# Designing a minibinder against an NTF2 family protein

How does a small protein hold on to a surface that is comfortable in water? The site considered here, on a nuclear transport factor 2 family protein from Bacteroidota, mixes lysines and small polar residues with a few hydrophobic side chains. A binder must strip water from whatever it covers and offer suitable partners in return. All structures and outcomes below are computed, and none of these binders has been made or measured.

Target sequence: MKKLLKVLVCLISFISSSQEAEHFKTSDFNVAIFPAEYEDLLPPNRFTPSHEQVITAEKVLKTKLEKLNYLLTNQSSSPVIHKNLNKYLRQYFGYINEKGQHILLINCFWKNADQSDKKYWLNGRISVLDGGSFYWNVKYNLDTGELFDLEVNGYA

Starting binder, 63 residues: QPPGPDYVLDVEEEDAYDKETGEPLTTFIISIRPANSDNPVLEIYIFLDKNGKIVDVDIIDLQ

This is the structural model for those sequences.
């Protein structure tokens, strides 16, 4: 039973890896760009973020995240996210909302040996229920230029 | 006199891109980690253009 389950898990992982993210790194950011074909709990109308769209969003993160993060939610005993951007890896997912606007979901996690292995973070969305500000996500509207829906993980 | 090695240096080469122009770069990543850990405490990124010129250096303290 356990050996068959391991084989099934490996096969599922292999199918999922056909939707592997593009690794896009600069001196300002280190990101995984997930293709439109990557399945997730997002609206069904998907697009693959371009390099230019990522560069634009990262500039907005650098300049506007602090104002959005004014409450410092879950950051009293863990990193202040806007002061530590260079320590987070980012996973980018594109979708088109009901108004026809292009939205980027930016899923951010603190660099670590386990999850930062390319076979993991380039092949699946990193999702953790706790961990405080080591895990957070935010959305960027490419049509309005606005950051919104900042969510910082809590503690168990 | 260097101390005895309690740390390990790992060097990797990866593709990167220029943040202003989008042109291809090469980055060398020097990771410094305790010998008993897979987690580096310091990373040094050296970004080179196609001619081997250093165009940027980034140092990330992971402690």

In the starting model, binder Y17, on strand 1, forms a backbone hydrogen bond with target K25. Binder strands 3 and 4 also meet the target strand and loop running from K25 to S27. Each variant is made from, and compared with, the best design so far, called the reference.

## Strand 2 and a loop at the rim

Problem: What does T27→Y do on binder strand 2?

Solution: The mutation is predicted to be harmful, so T27 stays. Binder T27 only grazes target K25, and with tyrosine the model finds no reliable placement for the binder. The ring may be too bulky for this spot.

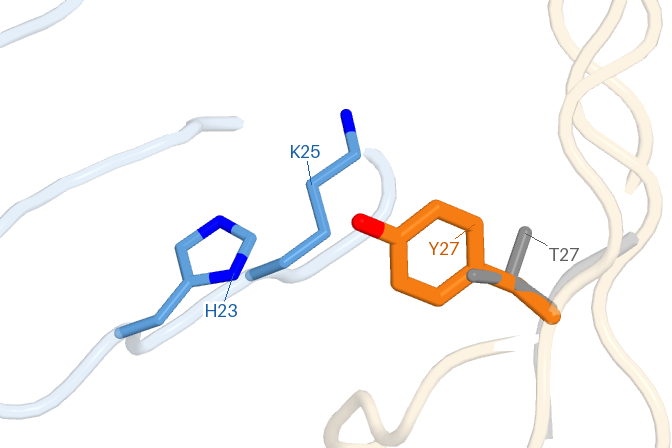
T27→Y near target H23 and K25, with the old side chain gray, the new one orange and target residues blue. Dashes in these pictures mark polar contacts in a single prediction; the text goes by what most predictions agree on, which may be fewer bonds.

Problem: How does tyrosine fare in a binder loop, as D38→Y?

Solution: It is predicted to be harmless but brings no gain, and is not kept. Aspartate and tyrosine alike merely brush target A113, which suggests that this side chain contributes little.

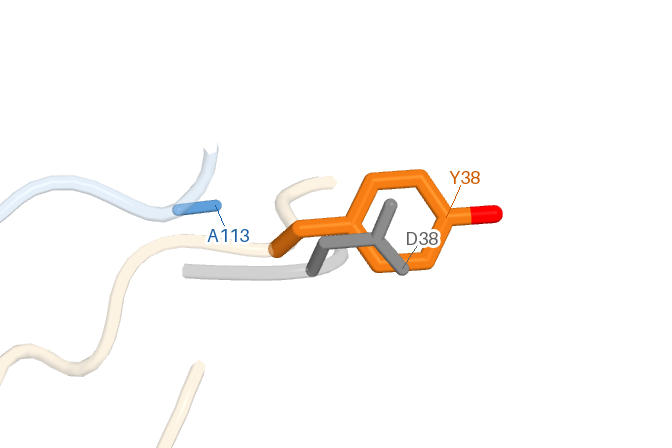
D38→Y beside target A113.

## Strand 1 and the target lysines

Problem: What follows from shortening an acid on binder strand 1 with E14→D?

Solution: This is expected to help, and the variant becomes the reference. D14 keeps the glutamate's salt bridges to target K25 and K118, while binder I60 gains contact with target N86. A shorter acid may give up less freedom when it pairs with the lysines.

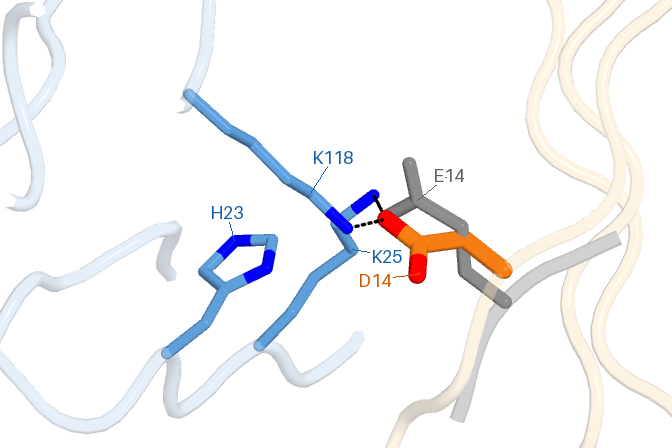
E14→D with target H23, K25 and K118.

Problem: What happens when binder D14→Q is combined with F47→L on strand 3?

Solution: The pair is predicted to be very damaging and is discarded. In the reference, D14 pairs with target K25 and K118, and F47 rests on target T26 and S27; the variant has no dependable bound arrangement. Losing the charge, the ring or both could be responsible.

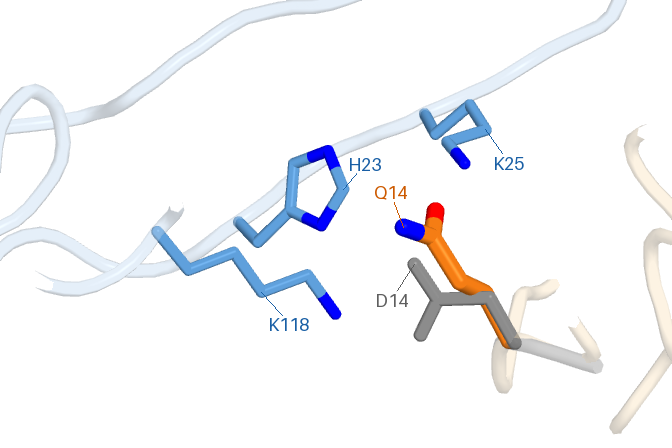
D14→Q, laid onto the reference pose, with target H23, K25 and K118.

Problem: What is the effect of binder D14→L alone?

Solution: By the model, this variant is far less likely to bind, so D14 remains. Leucine resembles aspartate in shape but cannot form salt bridges to target K25 and K118, and no convincing complex emerges. Charge appears to matter more than shape here.

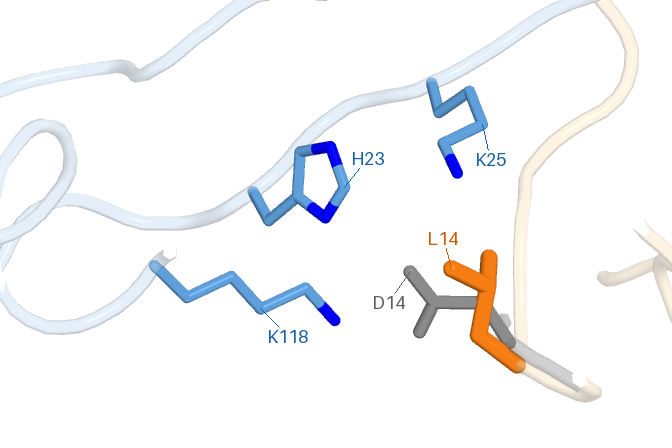
D14→L, laid onto the reference pose, with target H23, K25 and K118.

Problem: How does the binder respond to A16→M on strand 1 with I59→R on strand 4?

Solution: Together they are expected to hurt badly, and neither is retained. A16 sits against target K25, while I59 hardly reaches target N86. The variant cannot be placed with confidence. Crowding by methionine and an added positive charge near a lysine-rich site are both plausible causes.

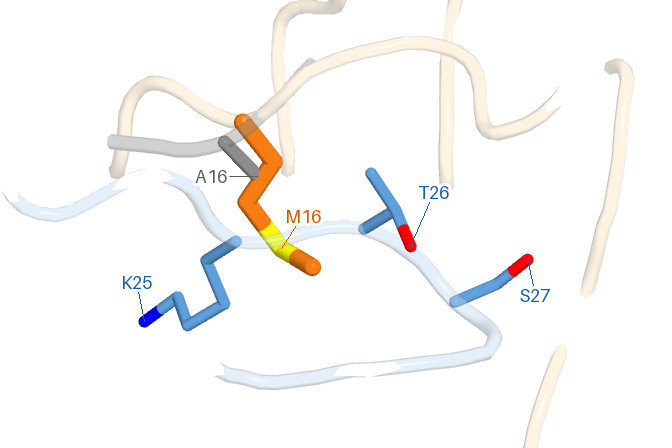
A16→M with target K25, T26 and S27.

## The sheet facing target K25 and S27

Problem: What comes of exchanging a ring for an acid on binder strand 3, with Y45→E?

Solution: The exchange is predicted to be highly advantageous and gives a new reference. Y45 lies against target K25 and hydrogen-bonds to target K111. E45 still lies against that K25 and now forms a salt bridge with it, so the lysine has acidic partners in binder D14 and E45, a likely source of the gain.

Elsewhere, binder D14 and D58 settle against target K25 and S27, respectively. Binder Y17 leaves target H51, and binder I60 leaves target N86.

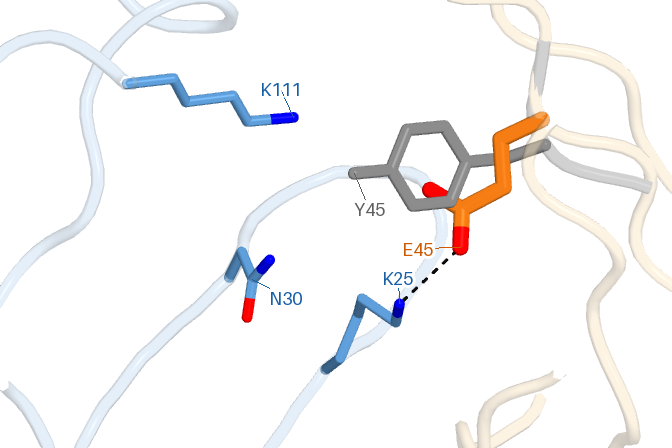
Y45→E with target K25, N30 and K111.

Problem: What do D56→T and D58→L do together on binder strand 4?

Solution: They are predicted to be very harmful, and the aspartates stay. Both original residues touch target S27, with D56 hydrogen-bonding to it, whereas the variant has no trustworthy pose. The serine may prefer small polar neighbors, though neither mutation can be blamed separately.

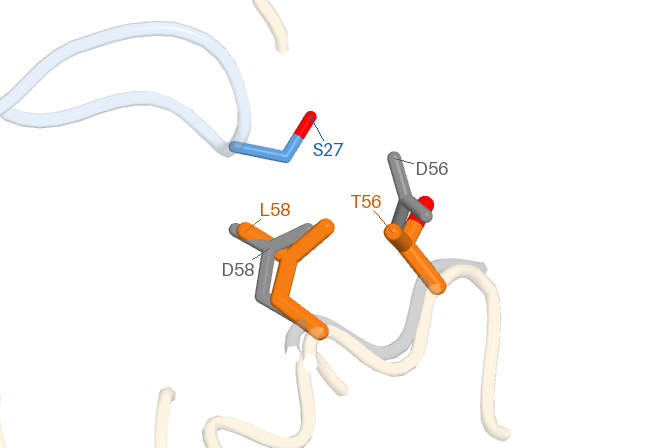
D56→T and D58→L, laid onto the reference pose, beside target S27.

Problem: How does binder E45→I fare alongside D58→E?

Solution: The model makes this variant less likely to bind, and it is set aside. I45 still contacts target K25 but cannot pair with its charge, and binder D14 loses its packing and salt bridge there too. E58 only skims target S27 and N86, where D58 rested against the serine. Lost charge pairing is a reasonable explanation, but either mutation may contribute.

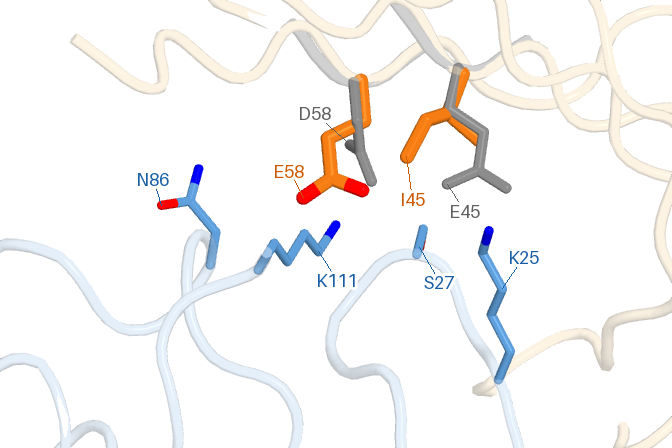
E45→I and D58→E with target K25, S27, N86 and K111.

Problem: What does removing a methyl group, with T27→S, do on binder strand 2?

Solution: The mutation is predicted to be tolerated, without benefit, so the reference keeps T27. The new serine hydrogen-bonds to target K25, which threonine scarcely touches. Such a bond may simply replace one to water.

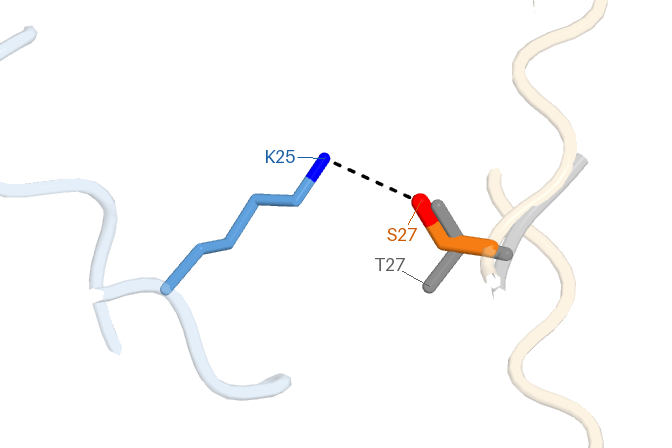
Binder T27→S beside target K25.

Problem: What follows from reversing a charge on binder strand 3 with E45→R?

Solution: The reversal is expected to hurt greatly and is not adopted. Position 45 gives up its packing and salt bridge with target K25, and arginine instead hydrogen-bonds to the backbone of target N86, perhaps repelled by the lysine. Binder D14 and D58 also lose packing. New contacts from binder I60 to target N86 and binder L62 to target W110 do not compensate.

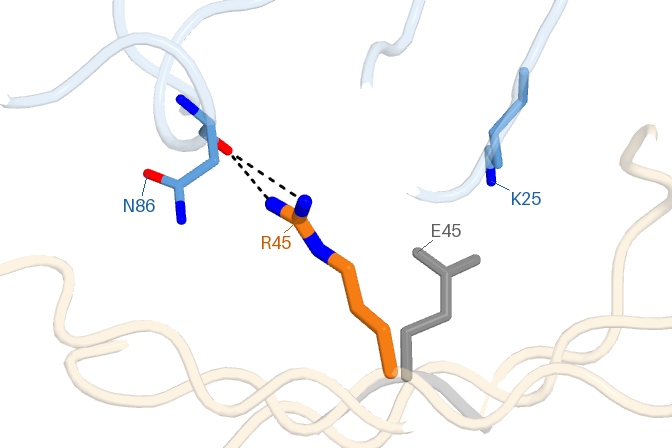
E45→R with target K25 and N86.

## The flanks and center of the interface

Problem: How does a small polar residue fare late in binder strand 4, as I60→S?

Solution: The predicted effect is neutral, and the reference is unchanged. I60 leans on target K87, whereas S60 hydrogen-bonds to target N86. The interactions seem to be worth about the same.

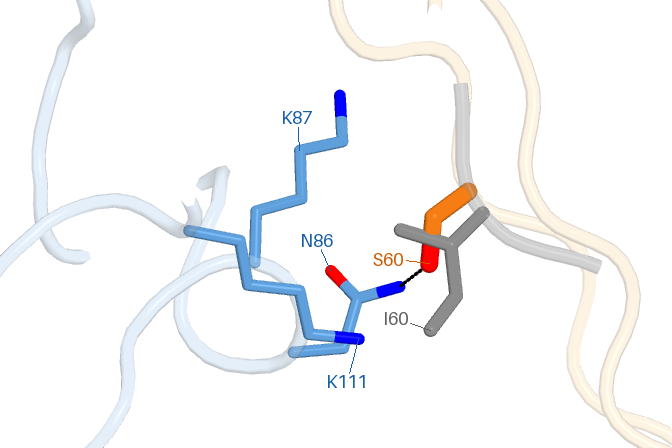
I60→S with target N86, K87 and K111.

Problem: What happens with K19→G in a binder loop and F47→Q on strand 3?

Solution: This combination is predicted to be severely damaging and is dropped. K19 covers target T26 and D28 and forms a salt bridge with the latter, while glycine barely reaches the threonine. Q47 keeps the ring's contact with target S27 but not with T26.

Around target K25, binder T27 gains packing, but binder D14 and E45 lose it, and D14 loses its salt bridge. The original residues may help position the sheet, although their roles are not separated here.

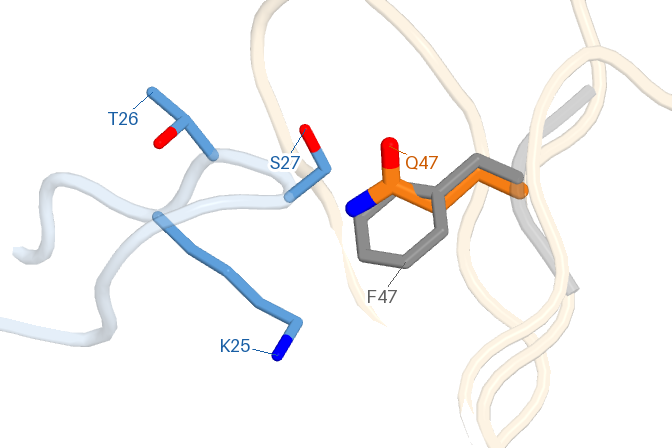
F47→Q with target K25, T26 and S27.

Problem: What does D58→Y do by itself on binder strand 4?

Solution: Binding becomes much less likely, by the model, so D58 stays. Tyrosine maintains contact with target S27 and adds a hydrogen bond, and binder T27 gains contact with target K25. However, binder D56 loses packing against the serine, as do binder D14 and E45 against the lysine. The large ring may make its own contact at its neighbors' expense.

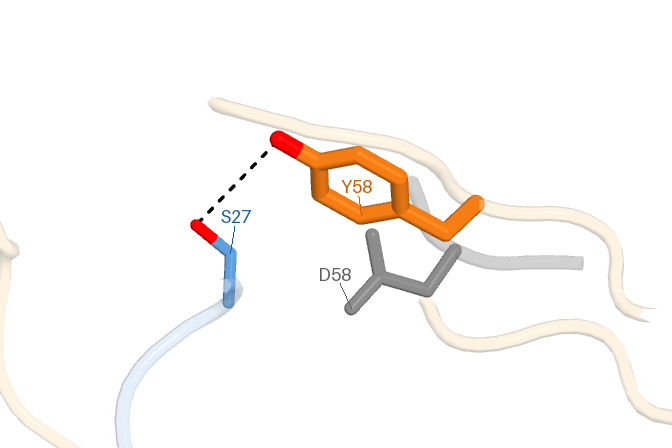
D58→Y beside target S27.

Problem: How does the binder fare with Y17→K on strand 1 and E45→D on strand 3?

Solution: The pair is predicted to be strongly harmful and is not carried forward. K17 preserves the contact with target F24 and the backbone bond to target K25. D45 keeps the salt bridge to that lysine but no longer packs against it.

Binder T27 and F47 gain contact with target K25, yet binder D14 loses its hold on it and binder D58 slips off target S27. The shorter acid or the new positive charge near binder D14 could account for this.

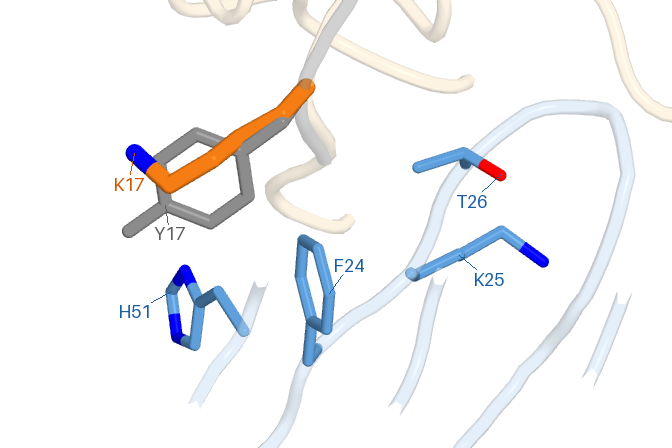
Y17→K with target F24, K25, T26 and H51.

Problem: What comes of G22→L on binder strand 2 together with I60→F on strand 4?

Solution: The mutations are predicted to be helpful, and both enter the reference. Glycine has no lasting target contact, whereas L22 lies against target F24 and I55. F60 trades isoleucine's contact with target K87 for target N86 and K111. Burying more nonpolar surface probably helps, but neither mutation can take sole credit.

Binder P40 also meets target N112. Binder N39 loses its hydrogen bond to target A113, and binder K19 and E45 lose packing with target D28 and K25, respectively, while keeping their salt bridges.

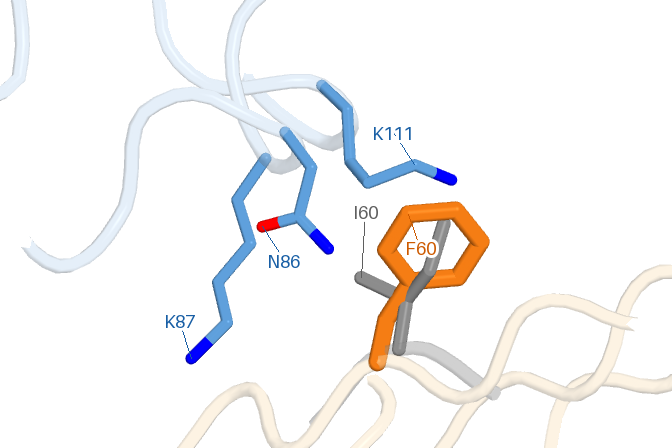
I60→F with target N86, K87 and K111.

Problem: In this setting, what does D14→A do on binder strand 1?

Solution: It is expected to hurt a great deal, and D14 is retained. Alanine loses the packing against target K25 and the salt bridges to target K25 and K118, leaving only a faint touch on the latter. Binder D58 also leaves target S27. Binder E45 gains a salt bridge to target K111, and binder K19 and T27 gain packing, but apparently none of this replaces the acid.

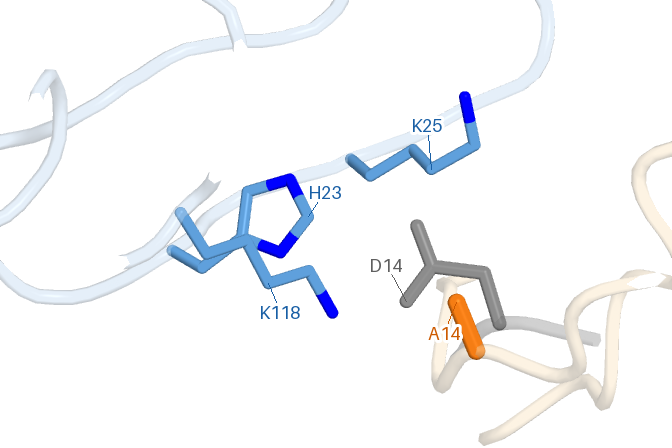
D14→A with target H23, K25 and K118.

## What the target wants

The best design carries E14→D, G22→L, Y45→E and I60→F. Its interface is modelled with confidence, and it is predicted to be far more likely to bind than the starting design.

Final binder: QPPGPDYVLDVEEDDAYDKETLEPLTTFIISIRPANSDNPVLEIEIFLDKNGKIVDVDIFDLQ

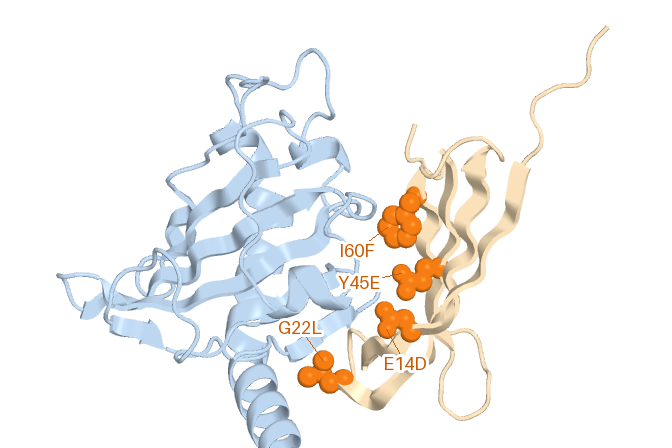
The final complex, with the target pale blue, the binder pale orange and side chains that differ from the start as orange spheres.

Above all, the predictions favor acids around target K25: aspartate at binder position 14, which also reaches target K118, and glutamate at binder position 45. They disfavor a neutral residue at 14 or a positive one at 45. Beside target S27, they favor keeping the small binder aspartates at 56 and 58 and avoiding a bulky ring at 58.

The favored design also keeps binder A16 small, Y17 and F47 aromatic, and K19 positive opposite target D28, although the evidence for each comes only from paired mutations. On the flanks, the predictions favor hydrophobic binder L22 and F60 together. Binder position 27 is better left small, while position 38 accepts an acid or a ring. A new hydrogen bond alone is no assurance of a predicted gain, especially if the central acids lose contact with target K25.